Antibody Fv designs against troponin C

The target was troponin C from Lophotrochozoa.

Target sequence: MPVVISEKQFNDAHQAFKLHDKKDEGAVSNKELTNLFKSLALHVSDDKLQQWVDEMDEDATGVIRWEKFKILFERKVQEDEDERELRSAFRVLDKNNQGVIDVEDLRWILKSLGDDLNDDEIQDMINETDTDGSGTVDYEEFSALMLG

Starting Fv, with heavy chain (HC) and light chain (LC) each numbered sequentially: VH: DVQLQESGPSLVKPSQTLSLTCSVTGDSITRDDWSWIRKFPGNRLEYMGYVRYDGVAGYNPSLKSRISITRDTSKNQYYLDLNSVTTEDTATYYCANMFNGYWGQGTLVTVSA VL: DIVLTQSPATLSVTPGNSVSLSCRASQSVLKLLHWYQQKSHESPRLLIKYASTRESGIPSRFSGSGSGTDFTLSINSVETEDFGMYFCQQALERLGTFGGGTKLEIK

Backbone model:
């Protein structure tokens, strides 16, 4: 679900951006982005941050302006919420706190949420997810299925 | 069009077994899950149990060992047996396919001496 | 077991007014919550699936919202045909429990 980012959240992000705009040029260096995200209590892995820099700084200027950072900020807030929702869903489905979901519970969820899925398609998804045939699915397998 | 029809006795004596049949037309009972639900006189609904697409049954813990749900795929029917009934089991009993929201008409079963 | 608590138990309303019915779950059911309407001597009728998805043929004055533990069924401009019982049901599990119901009656 798309998150709604409040005016206060945007203002806080913009103020943090201004504080990391060390030359007061309306731009933050690519090297400062980790610290900028940390100042907003957001964690972005080095690999993801490099991917985002490559995307947003196509001309390799070494800096990101507010309009580009705003896109990354919105994206990160959305990704963190999606991760939180998936973790919450997994915790709800992991009824014995064993770190796994029973395949039949997963089948029920797929049947419930996948309007156009027939039984064979659901079975194919189960087989792709439960590769060891254990009858259970861990969080990584669940996340890959739900995000895929 | 899928249709469900309950059949069985309308009056059962205490300590006896309540046995009901759900006849399903318009779809095979092997293609989905099929349920028994009851509504008590105070308008409270209780999900009693189901039989899965593969024949495995699941039951409301409150009914524990008193309940049995079975099926006969050759007749496209599934069944409810509720043992050792008391007057508190007086209710309207529904068979249903919960996934698609299909319900039978319901059958009132009164448990009385 | 997942307990669904519906409130109020009875809601009196004049036709034309709008109402909201509450369903609270004892633990998260994600968005896997359904709303049913049941009139006297009829089988339950599915109104809303998955918290907010209106079933085919259900009037647009019915809408649902919520996720996790708190859910609401809204009826905008209640009509006389809307009076009856309303139940929520969790569908997180195959064995989906029902709430105690809200009776919607004419004021």

No experiment stands behind the structures or outcomes described here; all are predictions.

The first candidate put phenylalanine in place of LC Leu30, which packed against the target's Ala89 and Val92. The mutation was a predicted improvement and became the baseline. The ring lay against target Glu85, Leu86 and Ala89, and LC Gln27 gained a hydrogen bond to the backbone of target Ser88. Broader coverage of this helix probably outweighed a lost salt bridge between LC Arg94 and target Glu104.

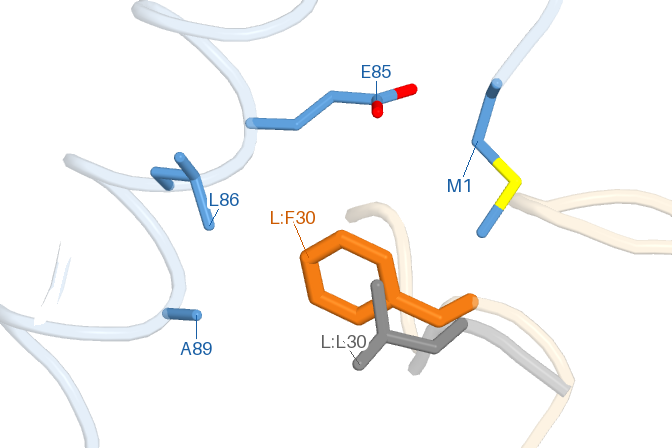
Phenylalanine (new, orange) in place of LC Leu30 (old, gray, overlaid on the new pose), with target Glu85, Leu86 and Ala89 in blue. Dashes in these pictures mark polar contacts in a single prediction; the text counts only contacts that most of the models share.

Next came leucine in place of LC Ser28, phenylalanine for LC Leu92 and leucine for LC Arg94. The serine had touched target Glu85, the leucine Ala89 and Ile109, and the arginine had packed on Trp108, paired with Asp105 and hydrogen-bonded to the Glu104 backbone. Predicted recognition was much poorer. No reliable pose emerged, though losing the arginine's polar bonds was a plausible cause.

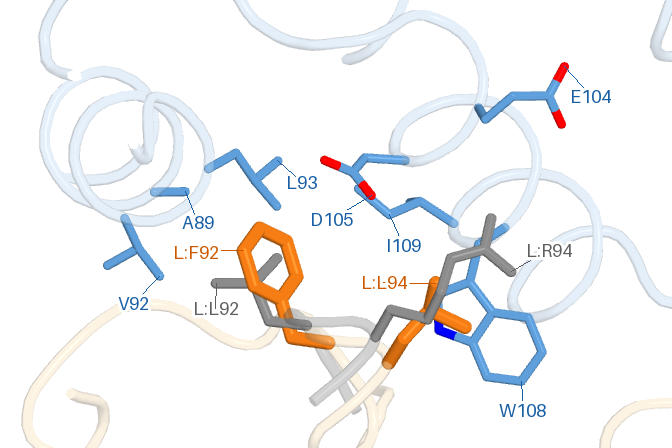
LC Phe92 and LC Leu94 with target Ala89, Asp105, Trp108 and Ile109.

Valine in place of LC Phe30 removed the ring from target Glu85, Leu86 and Ala89. This yielded a looser predicted binder. Valine only grazed Glu85 and Ala89, and LC Gln27 lost its hold on target Ser88, suggesting that a short side chain could not span this surface.

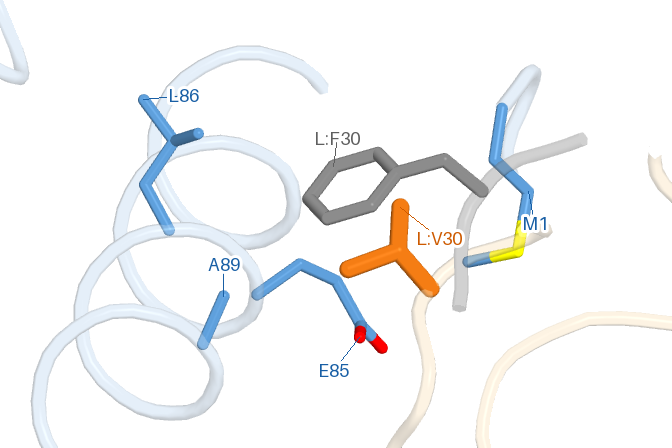
Valine in place of LC Phe30, with target Glu85, Leu86 and Ala89.

Another candidate had valine in place of LC Glu93, which rested on target Val92. It was likely a wash, and the baseline stood. Valine merely brushed target Val92, Leu93 and Trp108, so the added hydrophobicity apparently bought little.

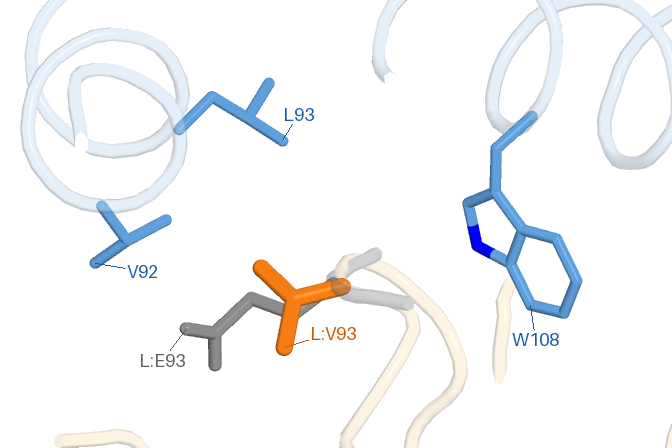
Valine in place of LC Glu93, with target Val92, Leu93 and Trp108.

Alanine in place of LC Ser28, beside target Glu85, was combined with valines for LC Ala91, whose backbone bonded to target Trp108, and LC Leu92, which packed on Ala89 and Ile109. Modelled recognition was far poorer. The backbone bond survived, but the new residues at LC 28 and 92 made only glancing contact, so looser packing may have contributed.

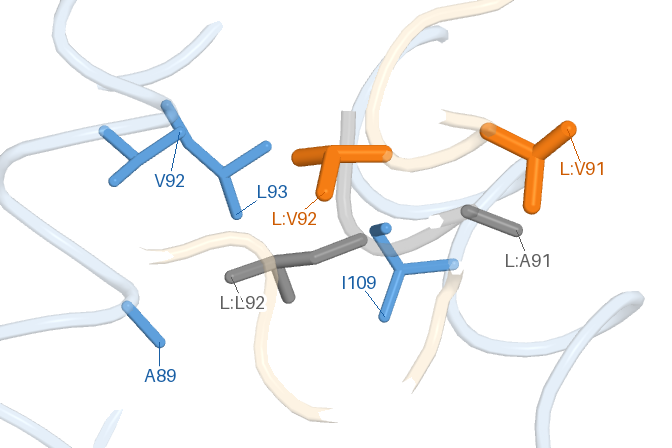
LC Val91 and LC Val92 with target Ala89, Val92, Leu93 and Ile109.

Methionine in place of HC Asp33, which skimmed target Trp108, came with leucine for LC Phe30, on the Glu85 helix, and phenylalanine for LC Lys31, which had no stable contact. The set yielded a much looser predicted binder. The methionine packed on target Trp108 and the new ring on Leu113, but the pose moved and HC Tyr53 lost its hydrogen bond to target Glu104. Undoing the earlier gain at LC 30 probably accounted for some of the loss.

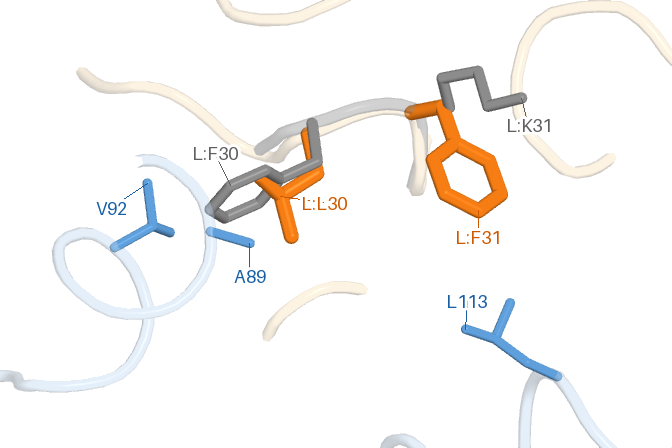
LC Leu30 and LC Phe31 with target Ala89, Val92 and Leu113, the old binder overlaid on the new pose.

The next candidate placed phenylalanine at LC Tyr50, which lay on target Ser112, arginine at LC Leu92, on Ala89 and Ile109, and phenylalanine at LC Arg94, the partner of Glu104, Asp105 and Trp108. It was a large predicted setback, with no dependable pose. Putting charge on a hydrophobic patch while removing it from an acidic one may have been costly.

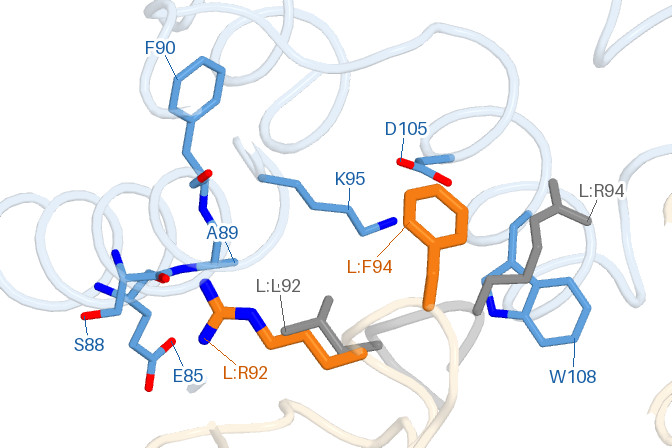
LC Arg92 and LC Phe94 overlaid on the baseline pose, with target Ala89, Asp105 and Trp108.

Asparagine in place of LC Phe30, leucine for LC Glu93 and phenylalanine for LC Arg94 altered the contacts with the target's Glu85 helix, Val92 and Asp105 region, respectively. Computed recognition fell sharply. Without a trustworthy pose, the loss of the LC 30 ring and of the arginine both remained suspects.

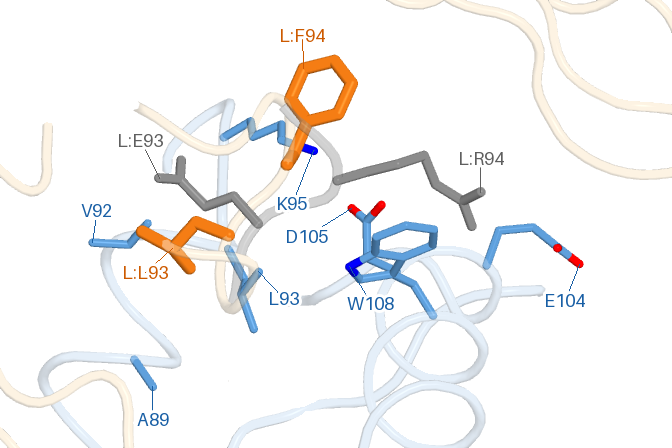
LC Leu93 and LC Phe94 overlaid on the baseline pose, with target Val92, Asp105 and Trp108.

Valine in place of LC Ser28, phenylalanine for LC Leu92 and asparagine for LC Arg94 revisited the residues facing target Glu85, Ala89 and Ile109, and Asp105 and Trp108. They yielded a far looser predicted binder with no settled pose. Asparagine, though polar, presumably lacked arginine's reach and charge, but its effect was not isolated.

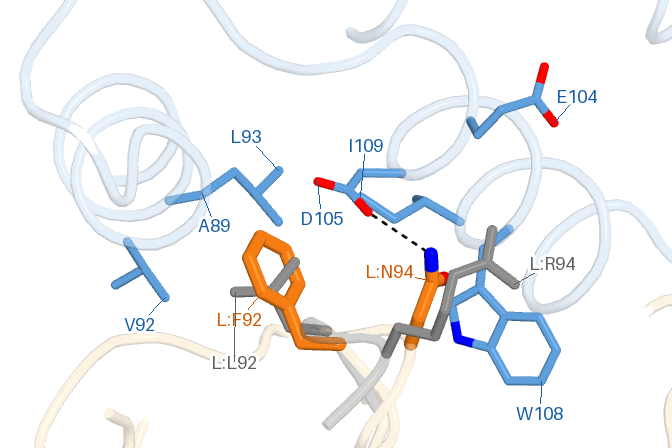
LC Phe92 and LC Asn94 with target Ala89, Asp105, Trp108 and Ile109.

Isoleucine in place of HC Tyr53, which hydrogen-bonded to target Glu104, accompanied tyrosine for LC Phe30, on the Glu85 helix, and glycine for LC Arg94, paired with Asp105. This was likely a major setback. The complex could not be placed with confidence. Polar anchors on the acidic patch were gone from both chains, so the result said little about tyrosine at LC 30.

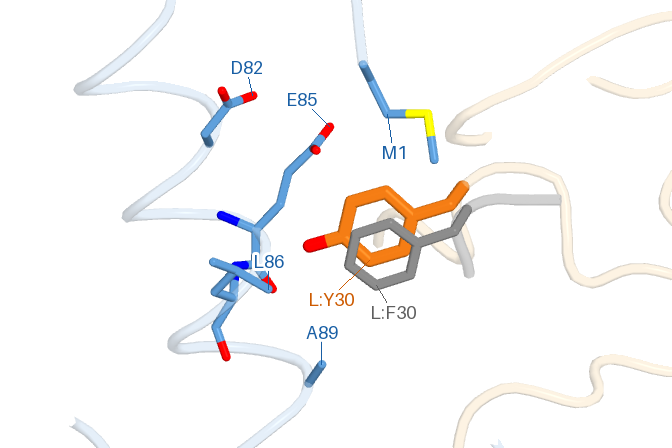
Tyrosine in place of LC Phe30, overlaid on the baseline pose, with target Asp82, Glu85, Leu86 and Ala89.

Proline in place of HC Phe99, which packed on target Lys111, came with serine for HC Arg31 and leucine for LC Gly96, neither of which had held a steady contact. Predicted recognition was better, and all three mutations entered the baseline. The proline kept Lys111 and, like the leucine, packed on target Trp108, while the serine grazed Lys111 and Asp119. Enclosing the tryptophan more fully was a plausible reason, although no single mutation could be credited.

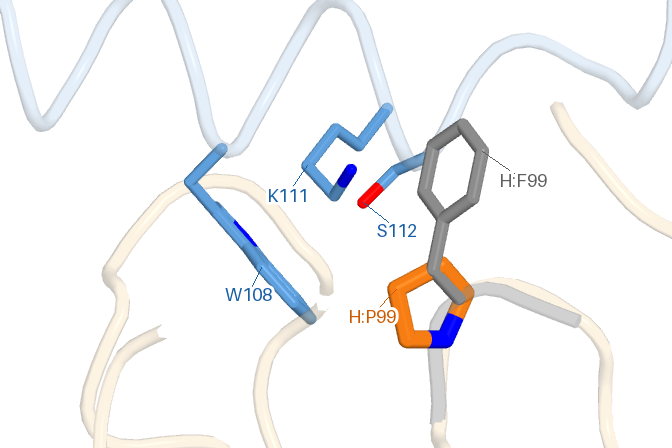
Proline in place of HC Phe99, with target Trp108, Lys111 and Ser112, the old binder overlaid on the new pose.

Tryptophan in place of HC Tyr53, now bonded to target Glu104 and Arg107, was joined by isoleucines for LC Leu32, on target Ile109, and LC Phe30, which now reached Asp82, Glu85, Leu86, Met146 and Leu147. The result was a much looser predicted binder. The tryptophan scarcely met Glu104, LC Ile30 packed only on Ala89, and LC Ile32 lay on Leu113. Losing both the tyrosine hydroxyl and the broad ring contact probably mattered.

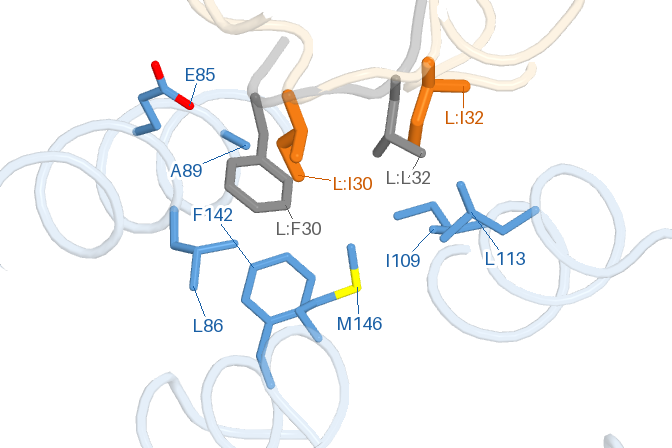
LC Ile30 and LC Ile32 with target Leu86, Ala89, Ile109, Leu113 and Met146.

Glutamate in place of HC Arg52, which packed on target Glu104, was tried with leucine for LC Val29, lightly touching Ala89, and serine for LC Glu55, near the like-charged Asp115. This was a large predicted setback. The glutamate only brushed target Arg107, and HC Tyr53 lost Glu104. An acid beside the acidic patch may have cost more than relieving the repulsion at Asp115 gained.

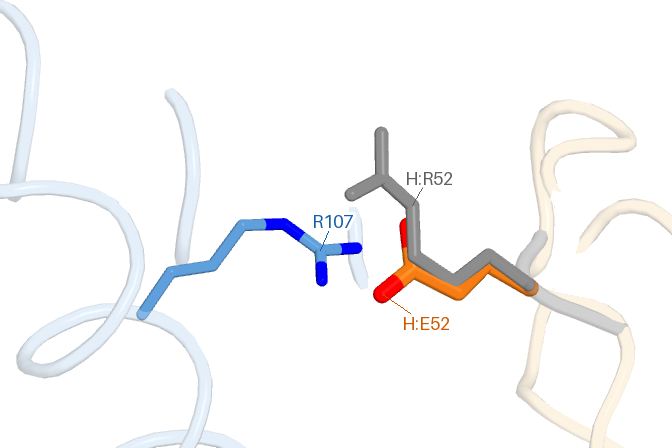
Glutamate in place of HC Arg52, with target Arg107, the old binder overlaid on the new pose.

Arginine in place of LC Leu92, now packed on target Ala89, Val92 and Leu93, was then tried alone. Modelled recognition was far poorer. The arginine kept only Val92, the pose shifted, and LC Phe30 slid toward the vacated surface. This hydrophobic patch apparently accommodated a long, charged side chain badly.

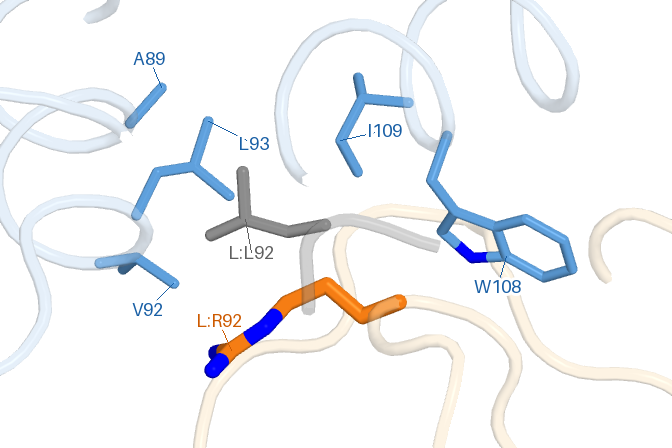
Arginine in place of LC Leu92, with target Ala89, Val92, Leu93 and Ile109.

Arginine in place of LC Ser28, now bonded to the target's Glu85 backbone, came with isoleucine for LC Arg94 and tyrosine for LC Leu96, both of which packed on Trp108. They yielded a far looser predicted binder without a credible pose. Crowding at either site was possible, but there were no contacts to show it.

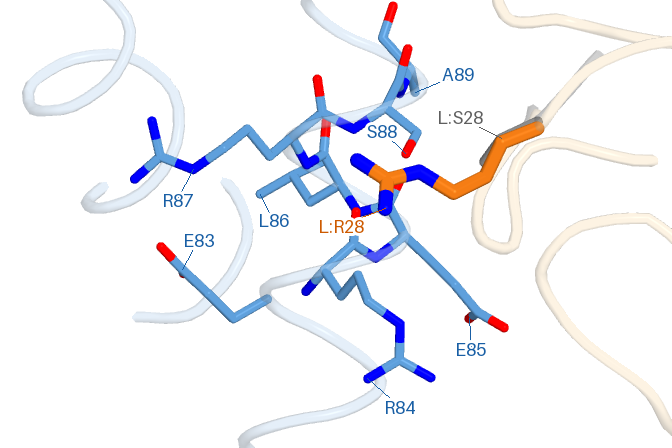
Arginine in place of LC Ser28, overlaid on the baseline pose, with target Glu85, Ser88 and Ala89.

Alanine in place of HC Ser31, which grazed target Lys111 and Asp119, was combined with serines for HC Pro99, on Trp108 and Lys111, and LC Arg94, on Trp108. This was likely a severe setback. LC Ser94 hydrogen-bonded to target Asp105, but HC Ser99 left Trp108, the pose moved, and HC Arg52 and Tyr53 lost Glu104. The new bonds apparently could not replace those contacts.

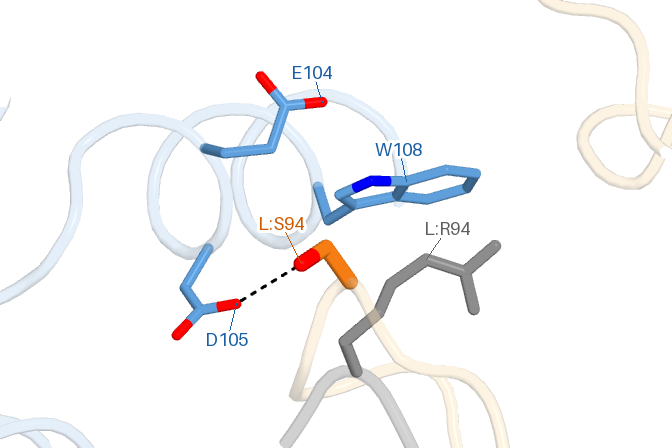
Serine in place of LC Arg94, with target Glu104, Asp105 and Trp108.

The best design carried HC Ser31, HC Pro99, LC Phe30 and LC Leu96. It was predicted to bind far better than the starting Fv, with moderate confidence in its interface.

Its sequence: VH: DVQLQESGPSLVKPSQTLSLTCSVTGDSITSDDWSWIRKFPGNRLEYMGYVRYDGVAGYNPSLKSRISITRDTSKNQYYLDLNSVTTEDTATYYCANMPNGYWGQGTLVTVSA VL: DIVLTQSPATLSVTPGNSVSLSCRASQSVFKLLHWYQQKSHESPRLLIKYASTRESGIPSRFSGSGSGTDFTLSINSVETEDFGMYFCQQALERLLTFGGGTKLEIK

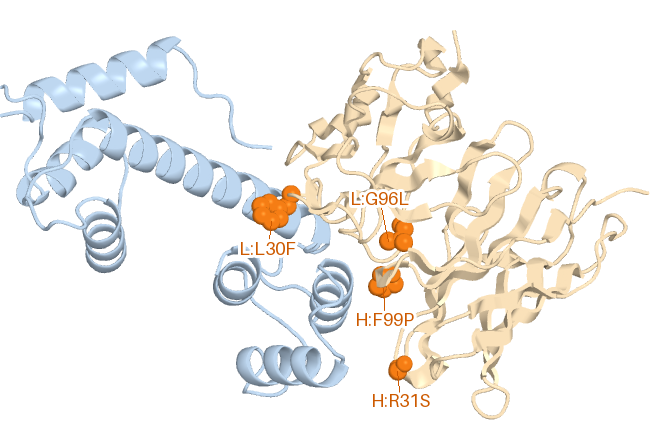
The final complex, target pale blue and binder pale orange, with side chains changed from the start as orange spheres.

The predictions favored a broad aromatic side chain at LC 30, against target Glu85, Leu86, Met146 and Leu147, and leucine at LC 92, against Ala89, Val92 and Leu93. Single mutations supported both choices. They also favored nonpolar packing around target Trp108, supplied by HC Pro99, LC Leu96 and the long side chain of LC Arg94, alongside the backbone hydrogen bond from LC Ala91. The polar edge was held by HC Tyr53 bonding to target Glu104 and Arg107, HC Arg52 resting on Glu104, and HC Asp32 pairing with Lys111. LC 93 tolerated valine.

The clearest things to avoid were a small side chain at LC 30 and arginine at LC 92. Every candidate that replaced LC Arg94, HC Arg52 or HC Tyr53 also had much weaker predicted binding, but each carried other mutations, so the case for keeping those residues was less certain.